The target, an IraD/Gp25-like domain-containing protein from Moorena: MQLVFSPNSEELSTAVQFLVQGSLQQWLGELIQVERVEVKSEDTKLRVTVQYVIRRNQQRQVTEFERGL

The starting binder, a nanobody: EVQLVESGGGLVQPGGSLRLSCAASGVNISSQPLGWFRQAPGKGREFVATHMLVKDKARTNYADSVKGRFTISRDNAGNSVYLQMNSLRAEDTAVYYCLFVYFDKSTMLELDLYWGQGTQVTVSS

Here is the predicted structure of the unmutated complex.
């Protein structure tokens, strides 16, 4: 029927999610508590959303990044 | 400047083996999460393997299509990651990329994804 690149996008997104979460914990884990990382693959780009709590003041933040493949 | 350089690709017969390397410069990637991805002609980039340390223990993950055939590992010196590919099949033909995710601790607002230029693996009789 239709051939699109979507069959592998869930595995890609999940793998990048694990890498981002792991990197955040290693680089910033003493400063923040990561609550959720969401990755969406869109054409030639990845959209990364990170929800975290700043440990010092307990404020919750949501930050979004967009990066190329 | 941070750079990732993949190498070790080439032409190999089905059933053969290759070892890919991802060498980093400009940053110490020891203990940092790293992954291998691949892209076949006309297809999207897909996950192959990841390696990270959790509480000093290696945690690896593999795509179902490569489990049991591919092994990700790290250099003892800590600045290179390898992908050992055994029992290669025609469907493994692709450009292989490594990915490093970096956060600038000083800003906490800058996430960098470093992809290498890729190394071609061709499995053909």
């Amino acid at each position: 029927m239709q051939l699109v690149f979507s069959p592998n996008s869930e595995e890609l997104s999940t793998a990048v999610q694990f890498l981002v979460q792991g990197s955040l914990q290693q680089w910033l884990g003493e400063l923040i508590q990561v609550e959720r990382v969401e990755v969406k693959s869109e054409d030639t780009k990845l959209r990364v959303t990170v929800q975290y709590v700043i440990r010092r003041n307990q404020q919750r933040q949501v930050t979004e990044f967009e990066r190329g493949l | 400047e941070v750079q990732l350089v993949e190498s070790g690709g080439g032409l190999v017969q089905p059933g053969g083996s290759l070892r890919l390397s991802c060498a980093a410069s400009g940053v110490n990637i020891s203990s940092q999460p790293l992954g291998w991805f691949r892209q076949a002609p006309g297809k999207g980039r897909e996950f192959v393997a990841t390696h990270m340390l959790v509480k000093d223990k290696a945690r690896t993950n593999y795509a179902d299509s490569v489990k049991g055939r591919f092994t990700i590992s790290r250099d003892n010196a800590g600045n290179s990651v390898y992908l050992q590919m055994n029992s290669l099949r025609a469907e493994d033909t692709a450009v292989y990329y490594c990915l490093f995710v970096y956060f600038d601790k000083s800003t906490m607002l800058e996430l960098d994804l470093y992809w290498g230029q890729g190394t071609q693996v061709t499995v053909s009789s």

The site was a largely hydrophobic surface formed by the target's helical residues from Leu12 to Leu31 and strand residues including Val50, Tyr52, Phe65 and Arg67. All structures and binding effects described here were model predictions, and experiments might show something different.

The first mutant changed the binder's Leu99 to Asn and Leu111 to Ser, both in CDR3. Leu99 had touched target Leu19, while Leu111 lay against Val20 and Phe65 and made a backbone hydrogen bond to Arg67. Computed binding went down sharply. The complex could not be modelled reliably, perhaps because small polar side chains suited this greasy surface poorly.

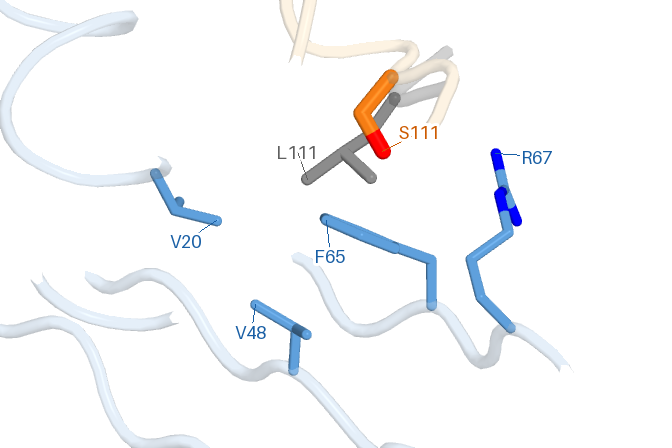
Binder Leu111 to Ser near target Val20, Phe65 and Arg67, with the old side chain gray, the new one orange and the target's residues blue. Only one of the repeated predictions is pictured each time, with dashes for its possible hydrogen bonds; only those that persist from model to model count as bonds in the text.

Again from the starting design, Pro33 to Asn in CDR1 was paired with Phe103 to Val in CDR3. The proline had rested on target Leu19, Gly22 and Ser23, and the phenylalanine on Val20, Ser23, Leu24 and Leu28. This mutant was predicted to bind more tightly and became the reference, the design on which further replacements were made. Asn33 hydrogen-bonded to target Ser23, Val103 traded Val20 for Trp27, and binder Asp112 gained a salt bridge to Arg67. Either replacement could have been responsible.

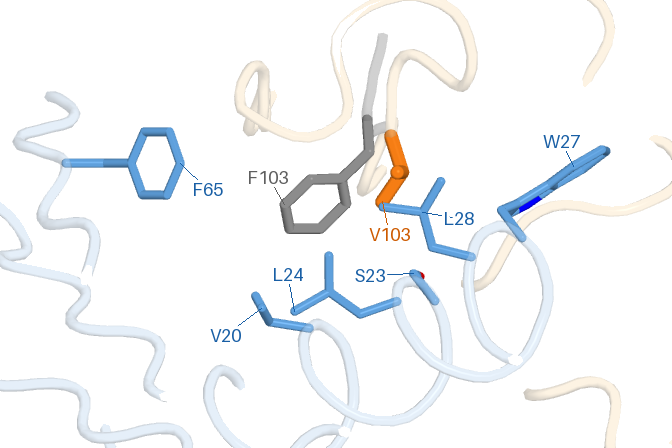
Binder Phe103 to Val beside target Ser23, Leu24, Trp27 and Leu28.

In CDR3, Lys105 to Tyr came with Leu109 to Ile. Lys105 had contacted target Leu28, whereas Leu109 only grazed Tyr52, Thr63 and Phe65. The modelled interaction got stronger, and both replacements entered the reference. Tyr105 covered target Leu28, Leu31 and Ile32. Ile109 settled among Leu24, Ile32, Val50, Tyr52 and Phe65, with a backbone hydrogen bond to Tyr52. Together they probably buried more nonpolar surface between helix and strands.

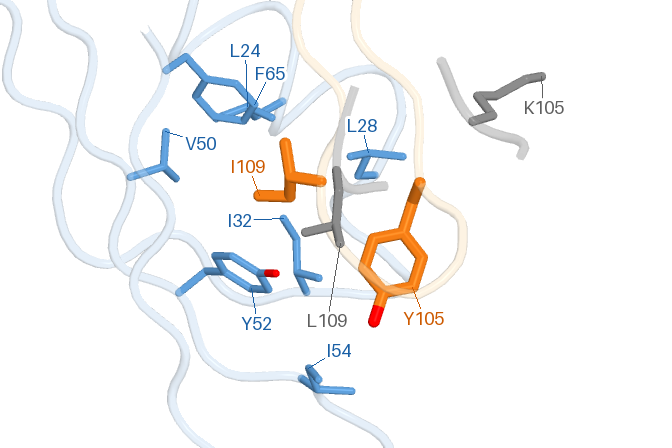
Binder Leu109 to Ile and Lys105 to Tyr among target Leu24, Leu28, Ile32, Tyr52 and Phe65.

Next came Ser31 to Asn in CDR1 and Tyr105 to Arg. Ser31 had touched target Trp27 and made a backbone hydrogen bond to Gln26; Tyr105 lay on Leu28, Leu31 and Ile32. The pair was predicted to weaken binding. Arg105 moved to target Trp27 and formed a salt bridge with Glu30, which apparently did not repay the lost packing. Binder Asn31 added a backbone bond to Trp27, but Ile109 lost its bond to Tyr52.

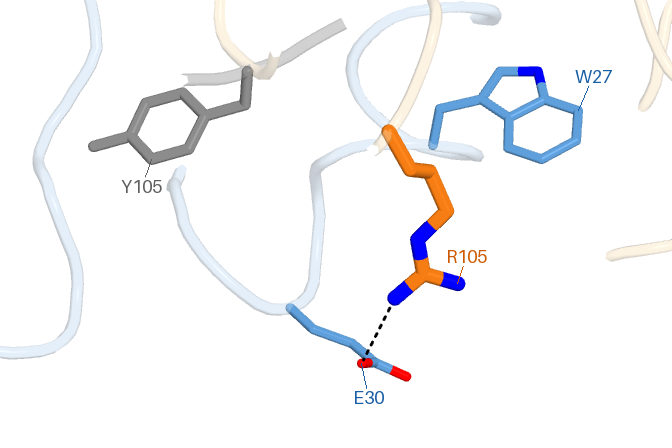
Binder Tyr105 to Arg near target Trp27 and Glu30, with the old binder laid onto the new pose.

Asp104 to Pro and Leu111 to Ile altered a CDR3 residue that brushed target Leu28 and another seated on Val20, Val48 and Phe65. The mutant was inferior to the reference by the score. Pro104 made no lasting contact, Ile111 exchanged target Val48 for Leu24, and binder Tyr105 came off Leu28 and Leu31. Proline's rigidity or isoleucine's branching may have shifted the loop.

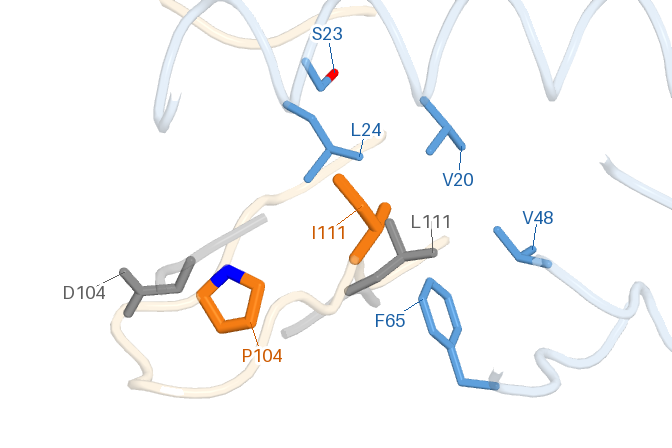
Binder Leu111 to Ile and Asp104 to Pro, with target Val20, Leu24, Val48 and Phe65.

Asn33 to Tyr was combined with Ile109 to Leu. Asn33 had hydrogen-bonded to target Ser23 and the Leu19 backbone, and Ile109 had filled the pocket around Val50 and Tyr52. Predicted binding was much weaker, and no dependable pose emerged. Earlier designs had accommodated Leu109, so a bulky tyrosine crowding the helix was the likelier cause.

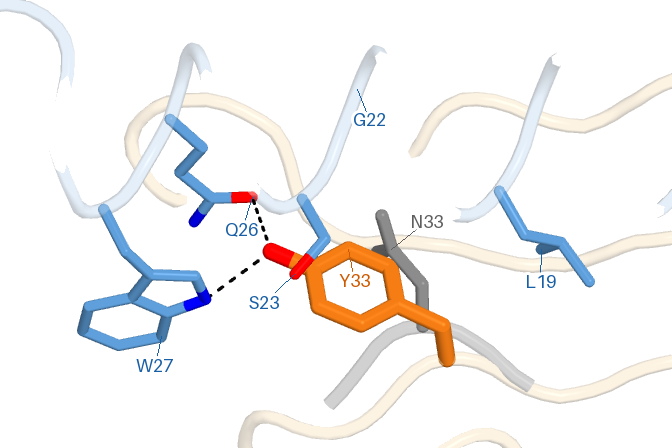
Binder Asn33 to Tyr facing target Leu19, Gly22 and Ser23.

Another mutant took Met52 to Val in CDR2 and Ile109 to Thr. The methionine had leaned on target Leu19, and the isoleucine on Leu24, Ile32, Val50, Tyr52 and Phe65. Computed binding fell steeply. The binder could not be placed with confidence; both side chains were smaller, and threonine's hydroxyl may have suited the nonpolar pocket badly.

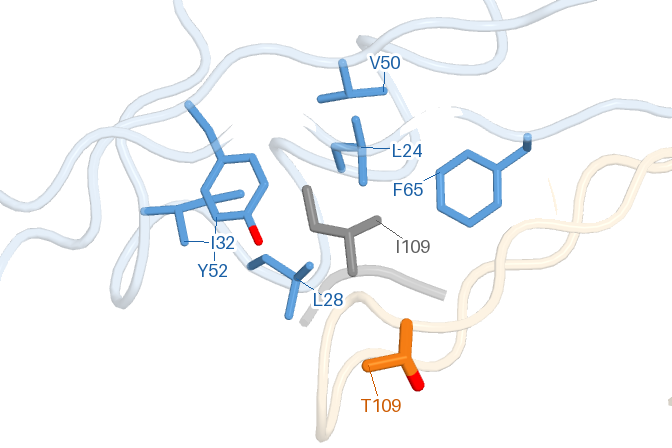
Binder Ile109 to Thr among target Leu24, Val50, Tyr52 and Phe65.

Tyr105 to Ser and Leu111 to Tyr changed the residues covering the target's Leu28 and Val20 patches, respectively. The modelled interaction got far weaker. Ser105 only skimmed target Trp27 and Leu28. Tyr111 lay on Leu24, Val50 and Phe65 and hydrogen-bonded to Thr63, without the backbone bond to Arg67. Its larger ring may have displaced binder Ile109, which lost Leu24, Phe65 and its bond to Tyr52.

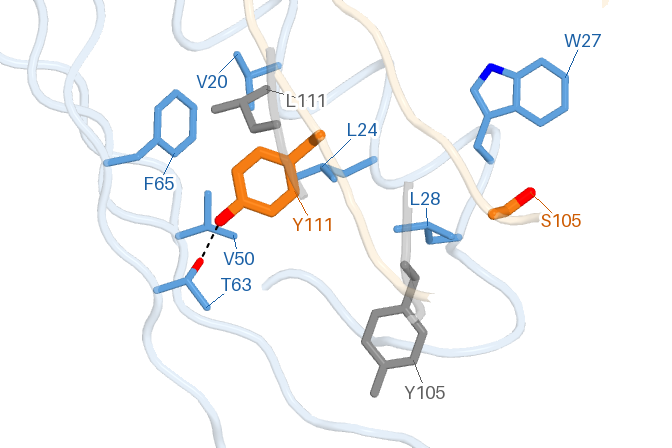
Binder Leu111 to Tyr and Tyr105 to Ser, with target Leu24, Leu28, Thr63 and Phe65.

Tyr105 to Phe was tried with Leu113 to Tyr, also in CDR3. Tyr105 had covered target Leu28, Leu31 and Ile32, and Leu113 had lain along Arg67. This mutant was predicted to bind much more weakly. Without a trustworthy pose, contacts could not show whether the missing hydroxyl at 105 or the added bulk at 113 mattered.

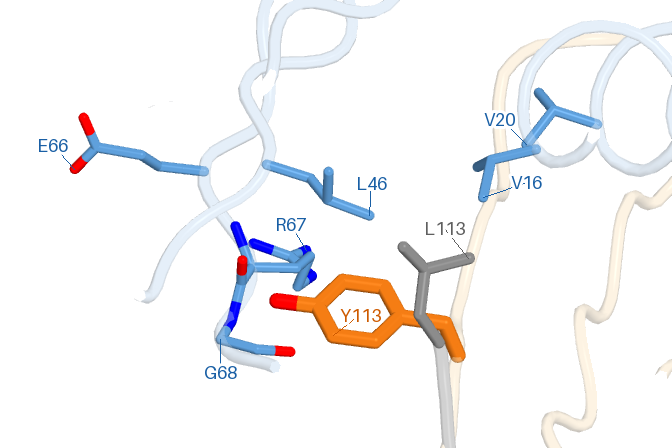
Binder Leu113 to Tyr near target Val16, Leu46 and Arg67, with the mutant laid onto the earlier design's pose.

Leu99 to Ala and Asp104 to Ile involved residues with only glancing contacts, the former to target Val16 and Leu19, the latter to Leu28. Computed binding went down. Ala99 had no persistent contact, and Ile104 still only grazed Leu28. Elsewhere, binder Asn33 lost its hydrogen bonds and Leu111 left target Val48, suggesting an indirect effect on how the loops sat.

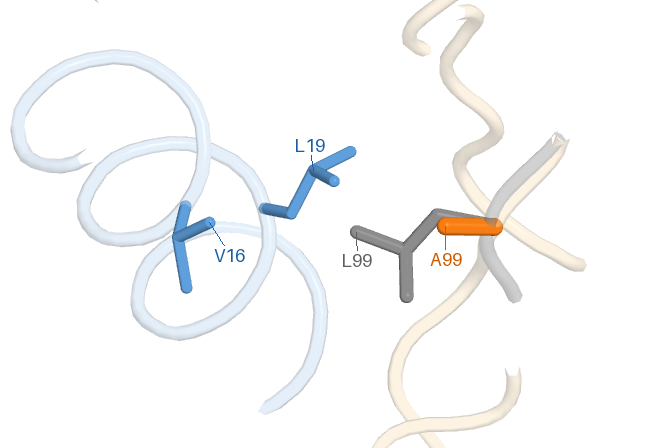
Binder Leu99 to Ala beside target Val16 and Leu19.

Leu111 to Asp and Leu113 to Ile followed. Leu111 had occupied the target's Val20, Val48 and Phe65 patch, with Leu113 against Arg67. By the score, the mutant was far inferior. Its pose was uncertain, but the cost of burying a carboxylate among hydrophobic residues offered a plausible explanation.

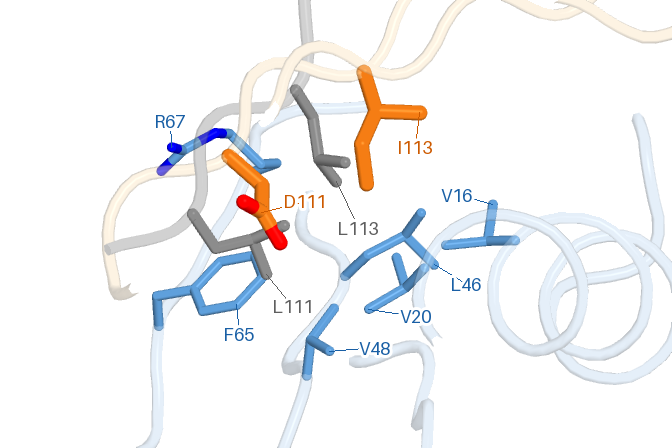
Binder Leu111 to Asp and Leu113 to Ile, with target Val20, Val48, Phe65 and Arg67.

Asn33 to Gly and Leu111 to His replaced a hydrogen-bond partner of target Leu19 and Ser23, and the side chain on Val20, Val48 and Phe65. Together they were predicted to weaken binding greatly. Gly33 hardly reached Leu19. His111 left Val48, touched Leu24 and hydrogen-bonded to Ser23, while binder Phe37 lost Val16 and Leu19. The new polar contact probably could not offset the lost packing.

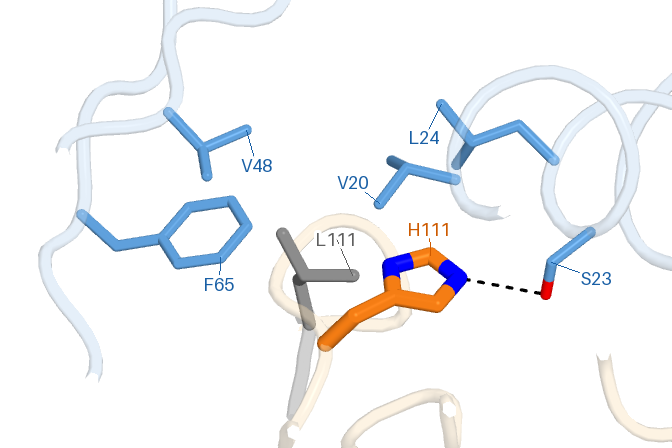
Binder Leu111 to His among target Val20, Ser23, Leu24 and Phe65.

Leu53 to Val in CDR2 accompanied Ile109 to Glu. Leu53 had just reached target Gln26, whereas Ile109 sat in the pocket by Val50 and Tyr52. The modelled interaction weakened markedly. Val53 kept the faint contact, but Glu109 found no stable partner, likely because a charge was unwelcome in that hydrophobic pocket.

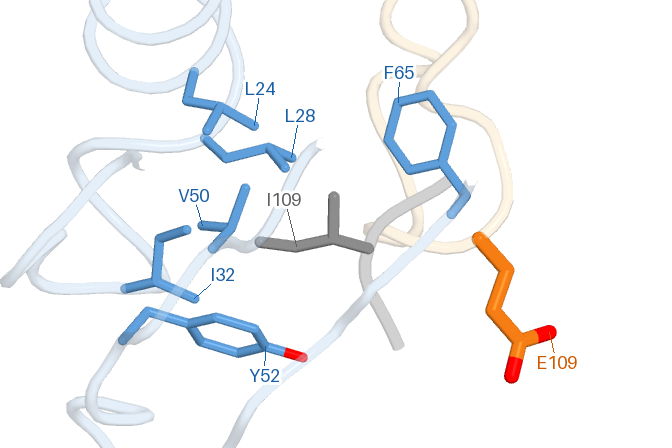
Binder Ile109 to Glu, with target Leu24, Ile32, Val50, Tyr52 and Phe65.

Val103 to Leu was made alongside Tyr105 to Asn. Val103 had contacted target Ser23, Leu24, Trp27 and Leu28, next to Tyr105 on Leu28, Leu31 and Ile32. Computed binding dropped a long way. Leu103 kept the same partners, but Asn105 merely brushed Leu28, and binder Ile109 lost its bond to Tyr52. Removal of the ring seemed the likelier cause.

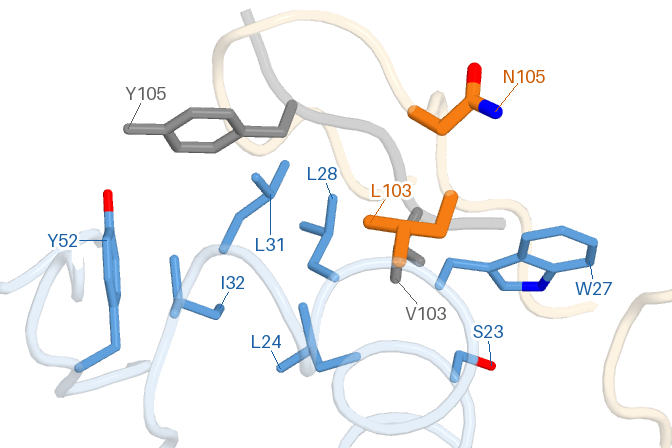
Binder Val103 to Leu and Tyr105 to Asn, with target Trp27, Leu28, Leu31 and Ile32.

Asn33 to Asp was paired with Leu53 to Asn. Asn33 had bonded to target Ser23 and the Leu19 backbone, and Leu53 had lightly touched Gln26. The mutant was predicted to bind far more weakly. Asp33 kept only the Ser23 bond, and Asn53 grazed Trp27. These small contact changes did not explain so large a drop, though partly burying a charge might have.

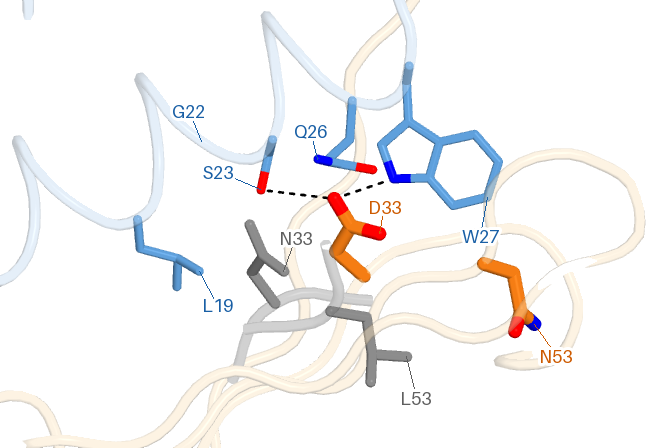
Binder Asn33 to Asp and Leu53 to Asn near target Leu19, Ser23, Gln26 and Trp27.

Asn33 to Ala came with Ser106 to Gly in CDR3. Asn33 had hydrogen-bonded to target Leu19 and Ser23, while Ser106 had no regular target contact. Computed binding went up, and this mutant became the reference. Ala33 only brushed Leu19 and Ser23, and Gly106 stayed free of lasting contact. In the framework, Arg45 gained packing and a backbone hydrogen bond with target Leu12, and Glu46 met Glu10, although CDR3's Ile109 lost Ile32. Alanine may have let the binder resettle, or glycine may have eased the loop's turn.

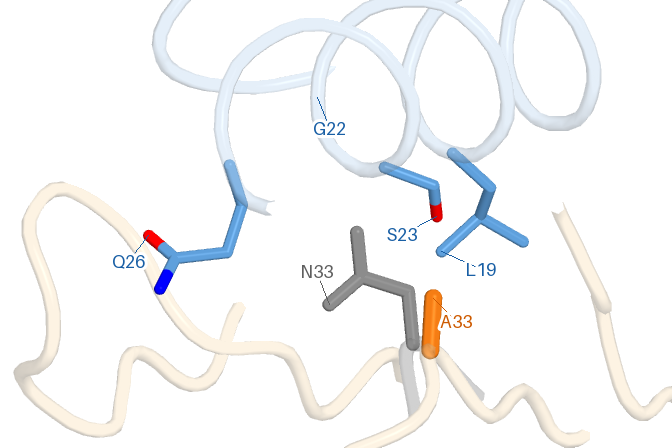
Binder Asn33 to Ala facing target Leu19, Gly22, Ser23 and Gln26.

That mutant was the best overall and was predicted to bind far more tightly than the start. Its net replacements were Pro33 to Ala, Phe103 to Val, Lys105 to Tyr, Ser106 to Gly and Leu109 to Ile.

The final sequence: EVQLVESGGGLVQPGGSLRLSCAASGVNISSQALGWFRQAPGKGREFVATHMLVKDKARTNYADSVKGRFTISRDNAGNSVYLQMNSLRAEDTAVYYCLFVYVDYGTMIELDLYWGQGTQVTVSS

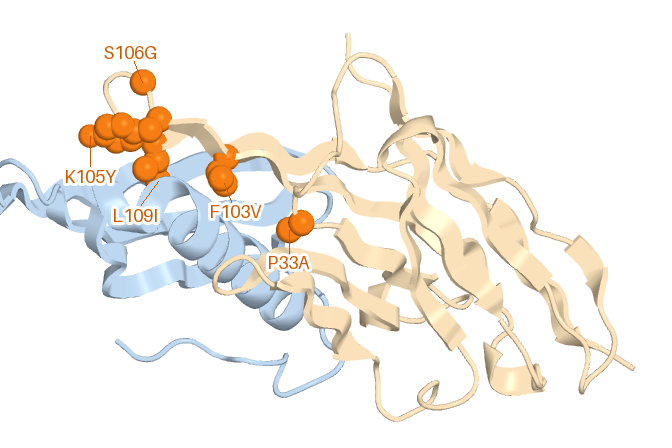
The final complex, with the target pale blue, the binder pale orange and side chains that differ from the start as orange spheres.

The predictions favored a hydrophobic CDR3 spanning the target's helix and strands: Val103 by Leu24 and Trp27, Tyr105 over Leu28 and Leu31, Ile109 against Val50, Tyr52 and Phe65, and Leu111 on Val20, Val48 and Phe65. Backbone hydrogen bonds to target Tyr52 and Arg67 and the binder's Asp112 salt bridge accompanied that packing, while framework Phe37, Phe47 and Trp115 covered the region around target Leu12 and Ala15. Small, uncharged alanine at binder position 33 was favored together with glycine at 106.

Because replacements came in pairs, each single preference remained an inference. The predictions disfavored polar or charged residues at 109 and 111, and bulk or charge at 33. Shape seemed to matter as well as hydrophobicity, since every mutant that gave up Tyr105, Ile109 or Leu111 was inferior by the score, even when the substitute was a close chemical relative.